User: The binder covers a mostly helical surface of an Spx/MgsR family RNA polymerase-binding regulatory protein from Cyclobacteriaceae, where hydrophobic side chains lie among polar and charged ones.

The target: MKKLSVFGIKNCNTMKKTFDFLNENNIPYQFIDYKKQAPDVALLEKFLEKVSLESLINKKGTTYKKLNEEDKQKMESENSALNMLSSNSSMIKRPIIEFPNGDLVLGFEPEKILSKVV

The starting nanobody: QVQLVESGGGLVQAGGSLRLSCAASGSLSRFSYVGWYRQAPGKQRELVAVIFHDGRTRYADSVEGRSTISSDNAKNTVYLQLSSLKPEDTAVYYCNALEKPRSGSSELNQYWGQGTQVTVSS

Here is the predicted structure of the unmutated complex.
Amino acid sequence: MKKLSVFGIKNCNTMKKTFDFLNENNIPYQFIDYKKQAPDVALLEKFLEKVSLESLINKKGTTYKKLNEEDKQKMESENSALNMLSSNSSMIKRPIIEFPNGDLVLGFEPEKILSKVV
Amino acid sequence: QVQLVESGGGLVQAGGSLRLSCAASGSLSRFSYVGWYRQAPGKQRELVAVIFHDGRTRYADSVEGRSTISSDNAKNTVYLQLSSLKPEDTAVYYCNALEKPRSGSSELNQYWGQGTQVTVSS
Repeated sequence: MKKLSVFGIKNCNTMKKTFDFLNENNIPYQFIDYKKQAPDVALLEKFLEKVSLESLINKKGTTYKKLNEEDKQKMESENSALNMLSSNSSMIKRPIIEFPNGDLVLGFEPEKILSKVV
Repeated sequence: QVQLVESGGGLVQAGGSLRLSCAASGSLSRFSYVGWYRQAPGKQRELVAVIFHDGRTRYADSVEGRSTISSDNAKNTVYLQLSSLKPEDTAVYYCNALEKPRSGSSELNQYWGQGTQVTVSS
């Protein structure tokens, strides 16, 4: 059975829900922890082939909210945003789930996950 | 609180058919999906089939072409029709349902039935 790749930060309520769902439903995955393996720009560019920049950004966390207005404007442009996200992984949407066929699911969406594993 | 009750298991000869039923204690409309899993002795539980709230269905490769999942909303029941049964289909079959998220809630409620035994003799 081919494994999903689950990207994110381990100590997060949404990530706990994601792991619990995958484990309870016996869906195999590998976890890629941004704190142990920082996302480079190439990875983020790959995600942008499938999703919008706006959907990739976690604006709800304190890291994003503490940005000054200049830095928030940098988050509107792909080139500057990717550098900031690569350096500040808590601002990257989590989880990002990559399926073996290259499809992505952003956030914890159990119905979408299940529909793509079968 | 939702209860799921499976029925329709039993002993059947290879090549035979069974229809499994999963009766929910409430409306099926409250679920994002209802699925069937199975667990053979000494093996991990595996997905067999799932029906989503919009009517889409998906099947594991091991049962595709030999199974049909359907729902009867008036009876709050989901069915799994198994045909061309093989000894390797011997397992306890479990009904599983995921409740739709409530507005303003982060709770994710997943329910499991107690299971029904299917035994396929050679």

How do they meet?

Expert: Numbered sequentially along each chain, the nanobody's CDR1 and CDR2 face target Glu111, Leu114, Ser115 and Val118. CDR3 reaches target Lys17, Phe108 and Pro110, and joins the framework against target Glu24 and Asn25. All structures and binding effects here are computed, not measured.

User: The first trial makes the binder mutation Phe52Trp. What happens?

Expert: It is a far poorer predicted binder. Phe52 in CDR2 rests against target Glu111 and Ser115. The variant has no reliable placement, so poor accommodation of the larger ring is only an inference.

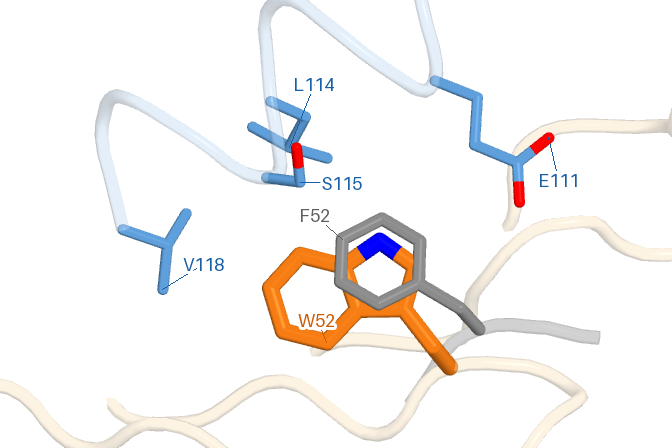
Phe52Trp, with the old side chain gray, the new one orange, and target Glu111, Leu114, Ser115 and Val118 blue. Throughout, dashed lines are the polar contacts of just the one model drawn; the text goes by what most predictions agree on, which may be fewer bonds.

User: And Phe52His?

Expert: This too is a much poorer predicted binder, with an uncertain pose. Histidine is smaller and more polar, so bulk cannot explain both results. The site may prefer phenylalanine's shape and nonpolar face.

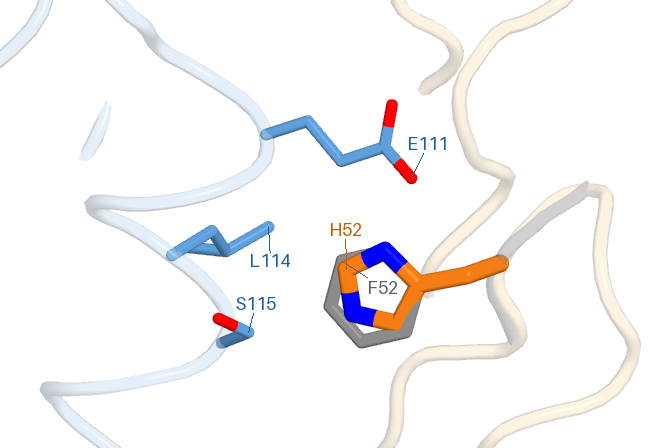
Phe52His overlaid on the earlier pose, beside target Glu111, Leu114 and Ser115.

User: What about Tyr33Phe+Leu108Ser?

Expert: The pair is a poorer predicted binder. It removes a hydroxyl from the CDR1 ring touching target Glu111 and Leu114, and a hydrophobic CDR3 side chain from target Phe108 and Pro110. The new contacts are unresolved, and neither mutation is isolated.

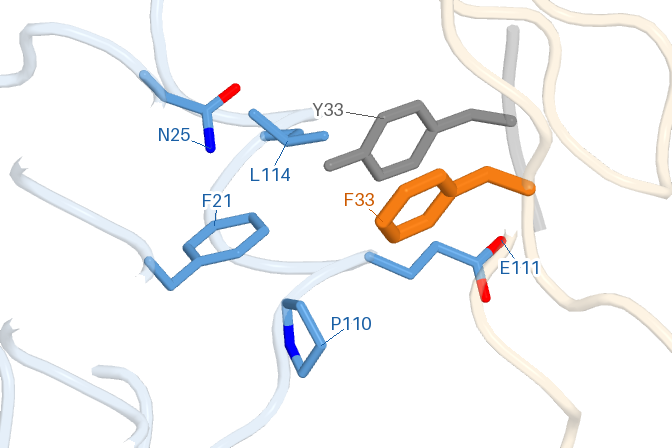
Tyr33Phe near target Phe21, Glu111 and Leu114.

User: Arg58Tyr+Tyr59Trp?

Expert: A far poorer predicted binder results, without a dependable pose. In CDR2, Arg58 hydrogen-bonds to the target Ser115 backbone and touches target Val118, while Tyr59 makes no steady contact. Losing the arginine's reach may contribute.

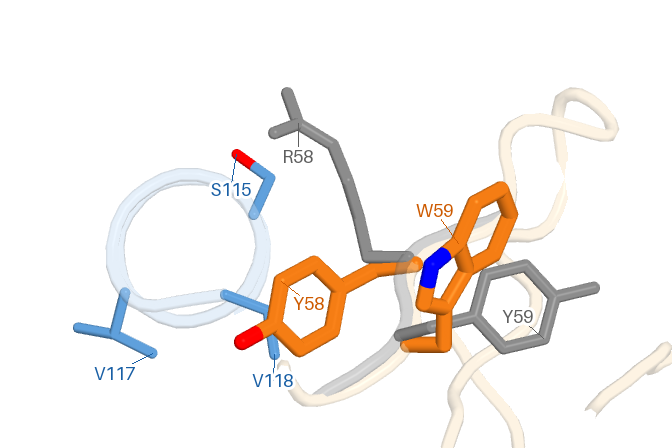
Arg58Tyr+Tyr59Trp overlaid on the earlier pose, near target Ser115, Val117 and Val118.

User: How does Ser32Arg+Tyr33Ala+Leu98Ile+Leu108Met fare?

Expert: It is a much poorer predicted binder. CDR1 gains a charge and loses a ring near target Glu111, and both CDR3 leucines against target Pro110 change shape. With no trustworthy complex, the cause stays open.

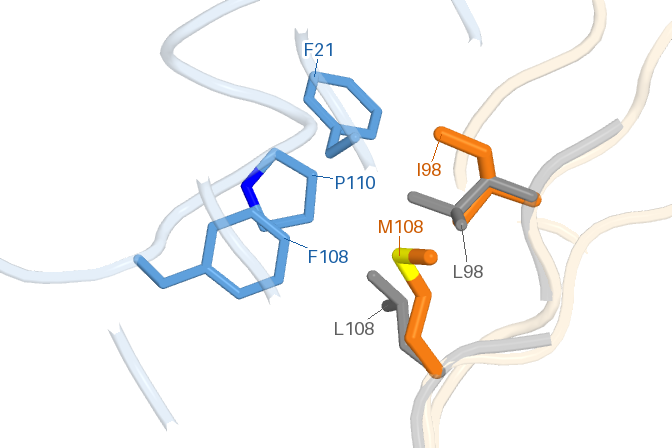
Leu98Ile+Leu108Met overlaid near target Phe21, Phe108 and Pro110.

User: Phe52Arg+Tyr59Val?

Expert: That makes a far poorer predicted binder, whose placement is unclear. Arginine could in principle pair with target Glu111, but it sacrifices the flat ring packed there.

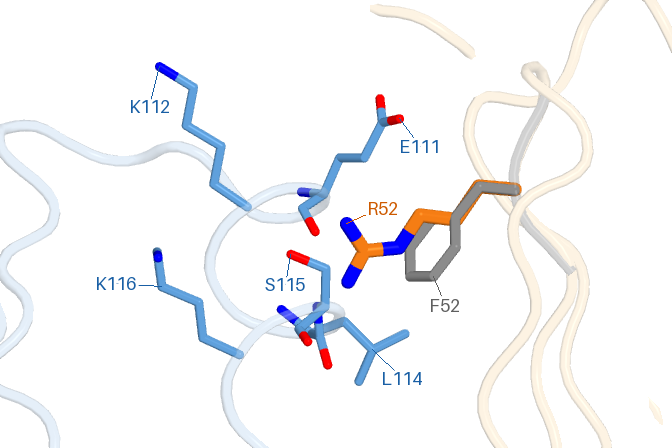
Phe52Arg overlaid near target Glu111, Lys112 and Ser115.

User: What does Arg58Tyr do alone?

Expert: It is a poorer predicted binder, though less severely than with Tyr59Trp. Its pose is uncertain, but a rigid ring may not reproduce arginine's fit along target Ser115 and Val118.

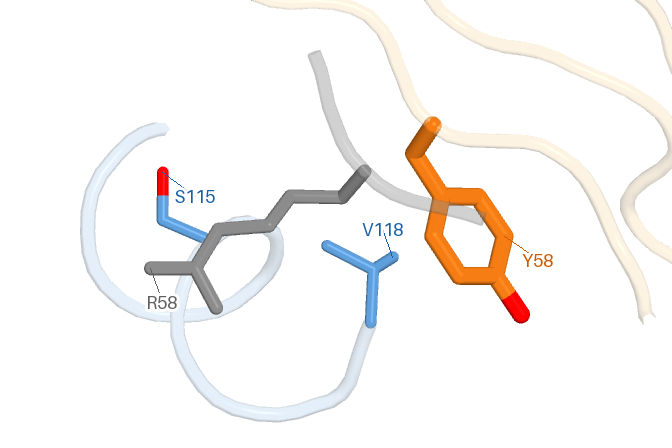
Arg58Tyr beside target Ser115 and Val118.

User: Tyr33Ile+Phe52Tyr+Tyr59Phe+Gln110Leu?

Expert: Together they give a far poorer predicted binder with no settled pose. Leucine cannot make the side-chain hydrogen bonds that CDR3's Gln110 offers target Glu24 and Asn25, and the packing against target Glu111 is altered too. Either could matter.

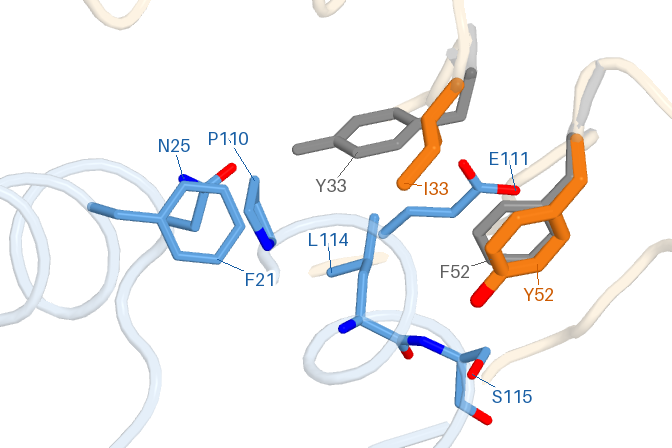
Tyr33Ile+Phe52Tyr overlaid near target Glu111, Leu114 and Ser115.

User: And Ser32Ile+Val50Leu+His53Tyr+Leu98Thr?

Expert: This is a much poorer predicted binder. It replaces His53, which hydrogen-bonds to target Glu111, along with Val50 and Leu98, which touch target Leu114 and Pro110 respectively. The variant cannot be placed well enough to assign blame.

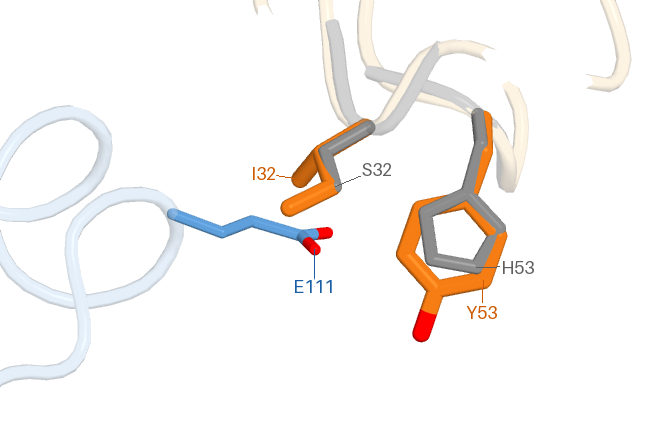
Ser32Ile+His53Tyr overlaid beside target Glu111.

User: What of Tyr33Val+Phe52Tyr?

Expert: The result is a far poorer predicted binder, with unresolved contacts. Both original rings lean on target Glu111. One gives way to a small branched side chain, while the other gains a hydroxyl that needs room and a partner.

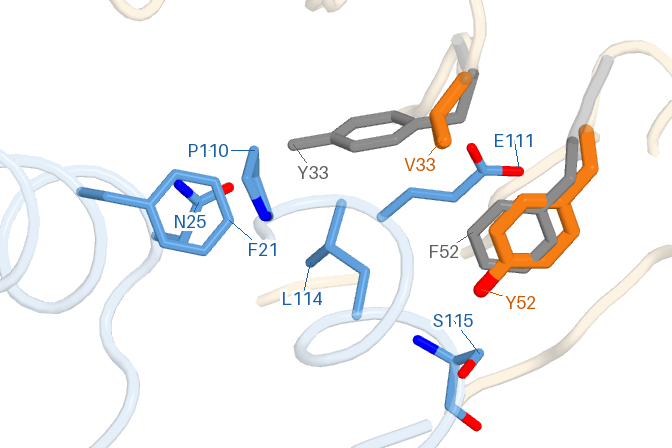
Tyr33Val+Phe52Tyr near target Glu111, Leu114 and Ser115.

User: Ser32Arg+Val50Glu?

Expert: It is a much poorer predicted binder and has no clear pose. Ser32 only grazes target Glu111, but Val50 sits against target Leu114, where burying a carboxylate could be costly.

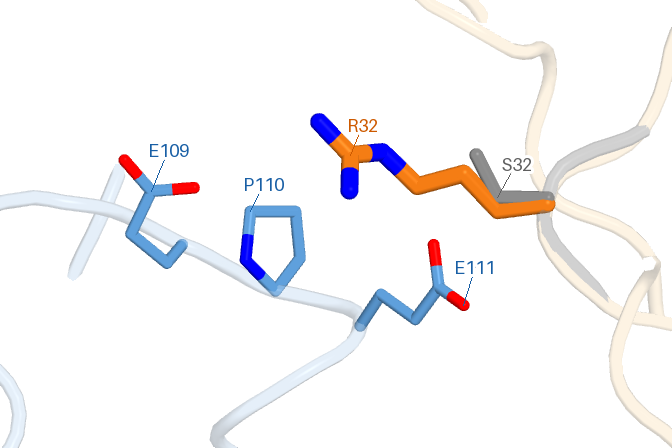
Ser32Arg overlaid near target Glu109, Pro110 and Glu111.

User: Phe52Leu+Arg56Leu+Arg58Ala+Asn96Met?

Expert: These yield a far poorer predicted binder of uncertain placement. CDR2 gives up the Phe52 ring, Arg56's salt bridge to target Glu111 and Arg58's hydrogen bond at once. Those losses seem likelier causes than changing Asn96, which just brushes target Asn25.

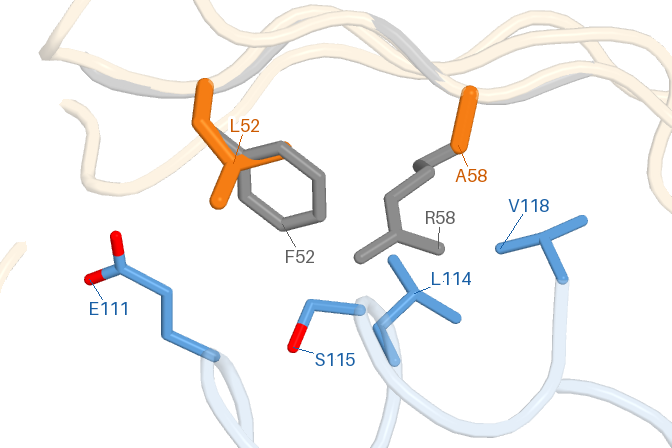
Phe52Leu+Arg58Ala overlaid near target Glu111, Ser115 and Val118.

User: How about Tyr33Val alone?

Expert: It is a better predicted binder and becomes the parent sequence for the next trial. Valine keeps tyrosine's contacts with target Glu111 and Leu114, while binder Leu98 gains packing against target Phe21 and Leu114. Removing the ring may let these hydrophobic surfaces close together. This also implicates Phe52Tyr in the earlier pair's decline.

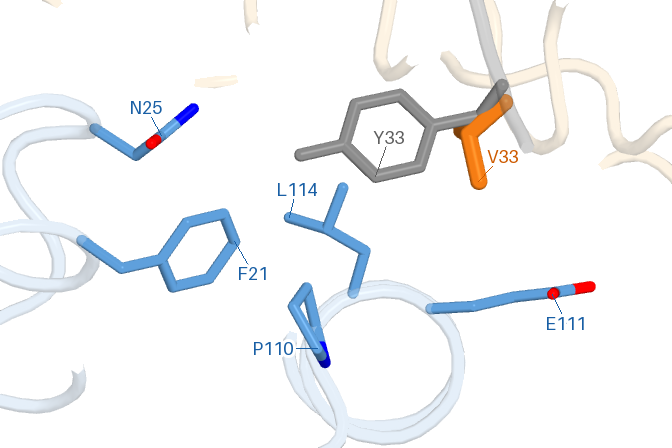
Tyr33Val near target Phe21, Glu111 and Leu114.

User: His53Lys+Arg58Ser+Leu108Lys+Gln110Leu?

Expert: Against the new parent sequence, it is a far poorer predicted binder. Leu108 now nestles among target Phe21, Phe108 and Pro110, an unlikely home for lysine, and Gln110's hydrogen-bonding amide disappears. Without a reliable pose, both explanations are tentative.

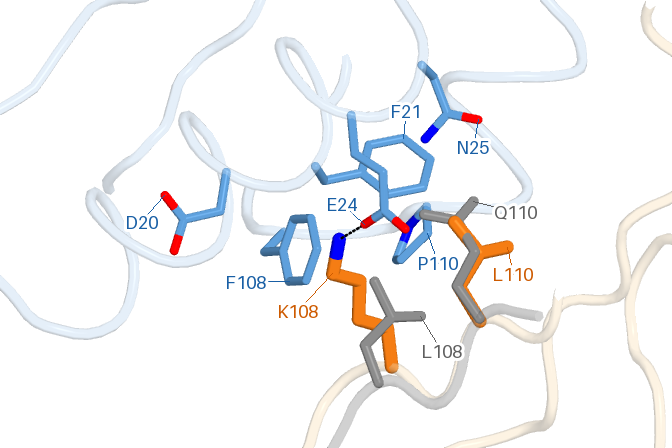
Leu108Lys+Gln110Leu near target Phe21, Glu24, Asn25 and Phe108.

User: Lys100Arg?

Expert: It is a comparable predicted binder, so the parent sequence stays. Neither side chain at this CDR3 position makes steady contact with the target in this trial.

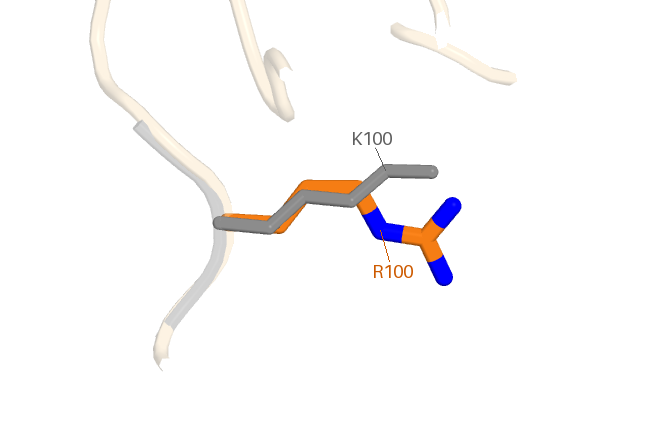
Lys100Arg, with no target residue close enough to draw.

User: Ser32Ile+Val50Met+Phe52Ile+Tyr59Asn?

Expert: This set makes a much poorer predicted binder, and the pose shifts. Ile32 meets target Pro110 and Leu114, Met50 meets target Val118, and position 52 moves from target Glu111 and Ser115 to Leu114 and Val118. Binder Arg56 trades its salt bridge with target Glu111 for a hydrogen bond to the target Ser115 backbone, and Val33 also leaves that glutamate. The new hydrophobic contacts apparently do not compensate.

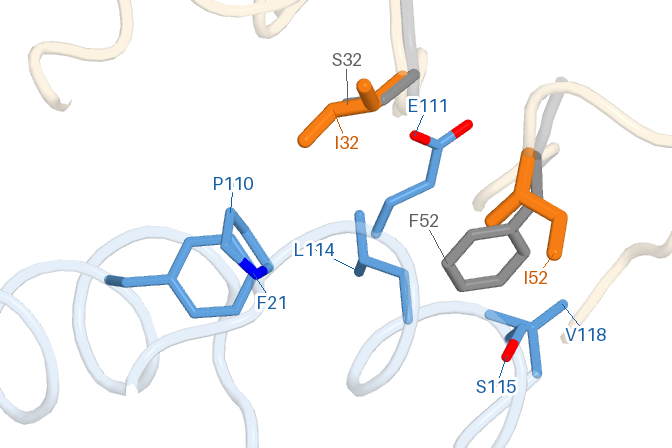
Ser32Ile+Phe52Ile near target Pro110, Leu114 and Val118, with the old binder laid onto the new pose.

User: And Arg58Ser by itself?

Expert: A poorer predicted binder comes out. Both side chains touch target Val118, so the contacts do not explain the difference.

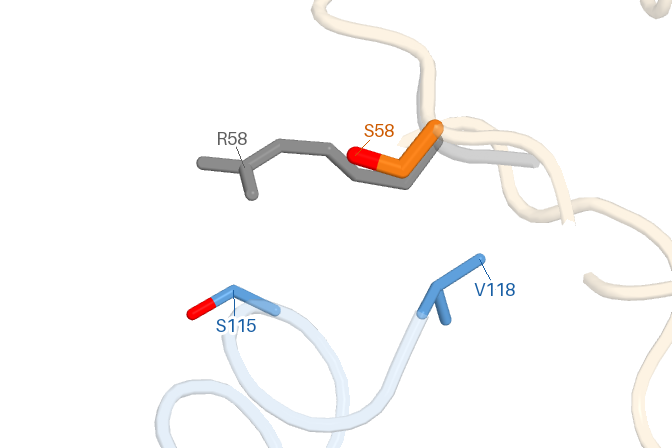
Arg58Ser beside target Ser115 and Val118.

User: Lys100Arg+Ser106Asp?

Expert: The pair is a better predicted binder, and both mutations enter the parent sequence. In CDR3, Ser106's hydrogen bonds to target Lys17 give way to a salt bridge from Asp106. Arg100 still lacks steady contact and changes little alone, so the new charge pair is the likely cause.

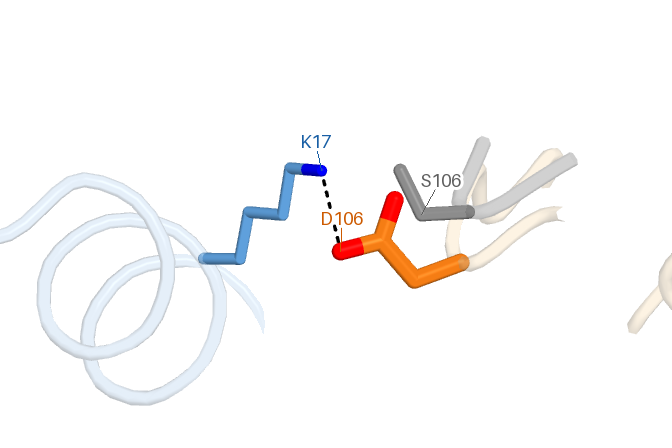
Ser106Asp beside target Lys17.

User: Phe31Leu+Glu99Gln+Glu107Asp+Asn109Val?

Expert: This is a better predicted binder, and all four are kept. Asp107 forms a salt bridge with target Lys17 that the longer Glu107 does not, while Asp106 loses its own. The other three positions have no steady contact before or after. Elsewhere, binder Ser32 gains a hydrogen bond and packing with target Glu111, Phe52 reaches target Leu114, and Leu98 leaves target Pro110. No single mutation can take the credit.

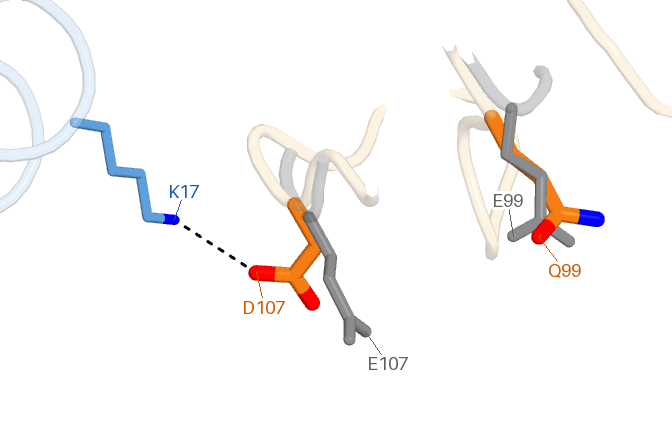
Glu99Gln+Glu107Asp with target Lys17.

User: Which design is best overall?

Expert: The one carrying Phe31Leu+Tyr33Val+Glu99Gln+Lys100Arg+Ser106Asp+Glu107Asp+Asn109Val. It is a far better predicted binder than the start, with a confidently modelled interface in which Arg100 also forms a salt bridge to target Glu111.

Its sequence: QVQLVESGGGLVQAGGSLRLSCAASGSLSRLSVVGWYRQAPGKQRELVAVIFHDGRTRYADSVEGRSTISSDNAKNTVYLQLSSLKPEDTAVYYCNALQRPRSGSDDLVQYWGQGTQVTVSS

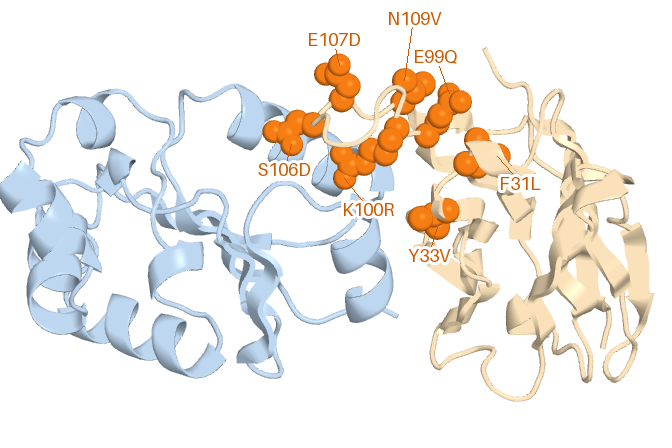
The final complex, with the target pale blue, the binder pale orange and the changed side chains as orange spheres.

User: What does this target want from a binder?

Expert: The predictions favor close hydrophobic packing: a compact valine at binder position 33, Leu98 against target Phe21 and Leu114, Leu108 against target Phe21, Phe108 and Pro110, and Phe52 across target Glu111, Leu114 and Ser115. Binder Leu47 and Arg58 cover target Val118.

Around that patch, they favor a CDR3 aspartate within reach of target Lys17, and polar or positive partners such as Ser32 and Arg100 for target Glu111. Binder Tyr37, Arg45, Gln110 and Trp112 supply hydrogen bonds along target Glu24 to Asn26.

They disfavor replacing Phe52, even with another aromatic residue, or exchanging Arg58 for tyrosine or serine. Polar residues at binder position 108, a charge at 50 and leucine at 110 also look unfavorable, though that evidence comes only from combined mutations.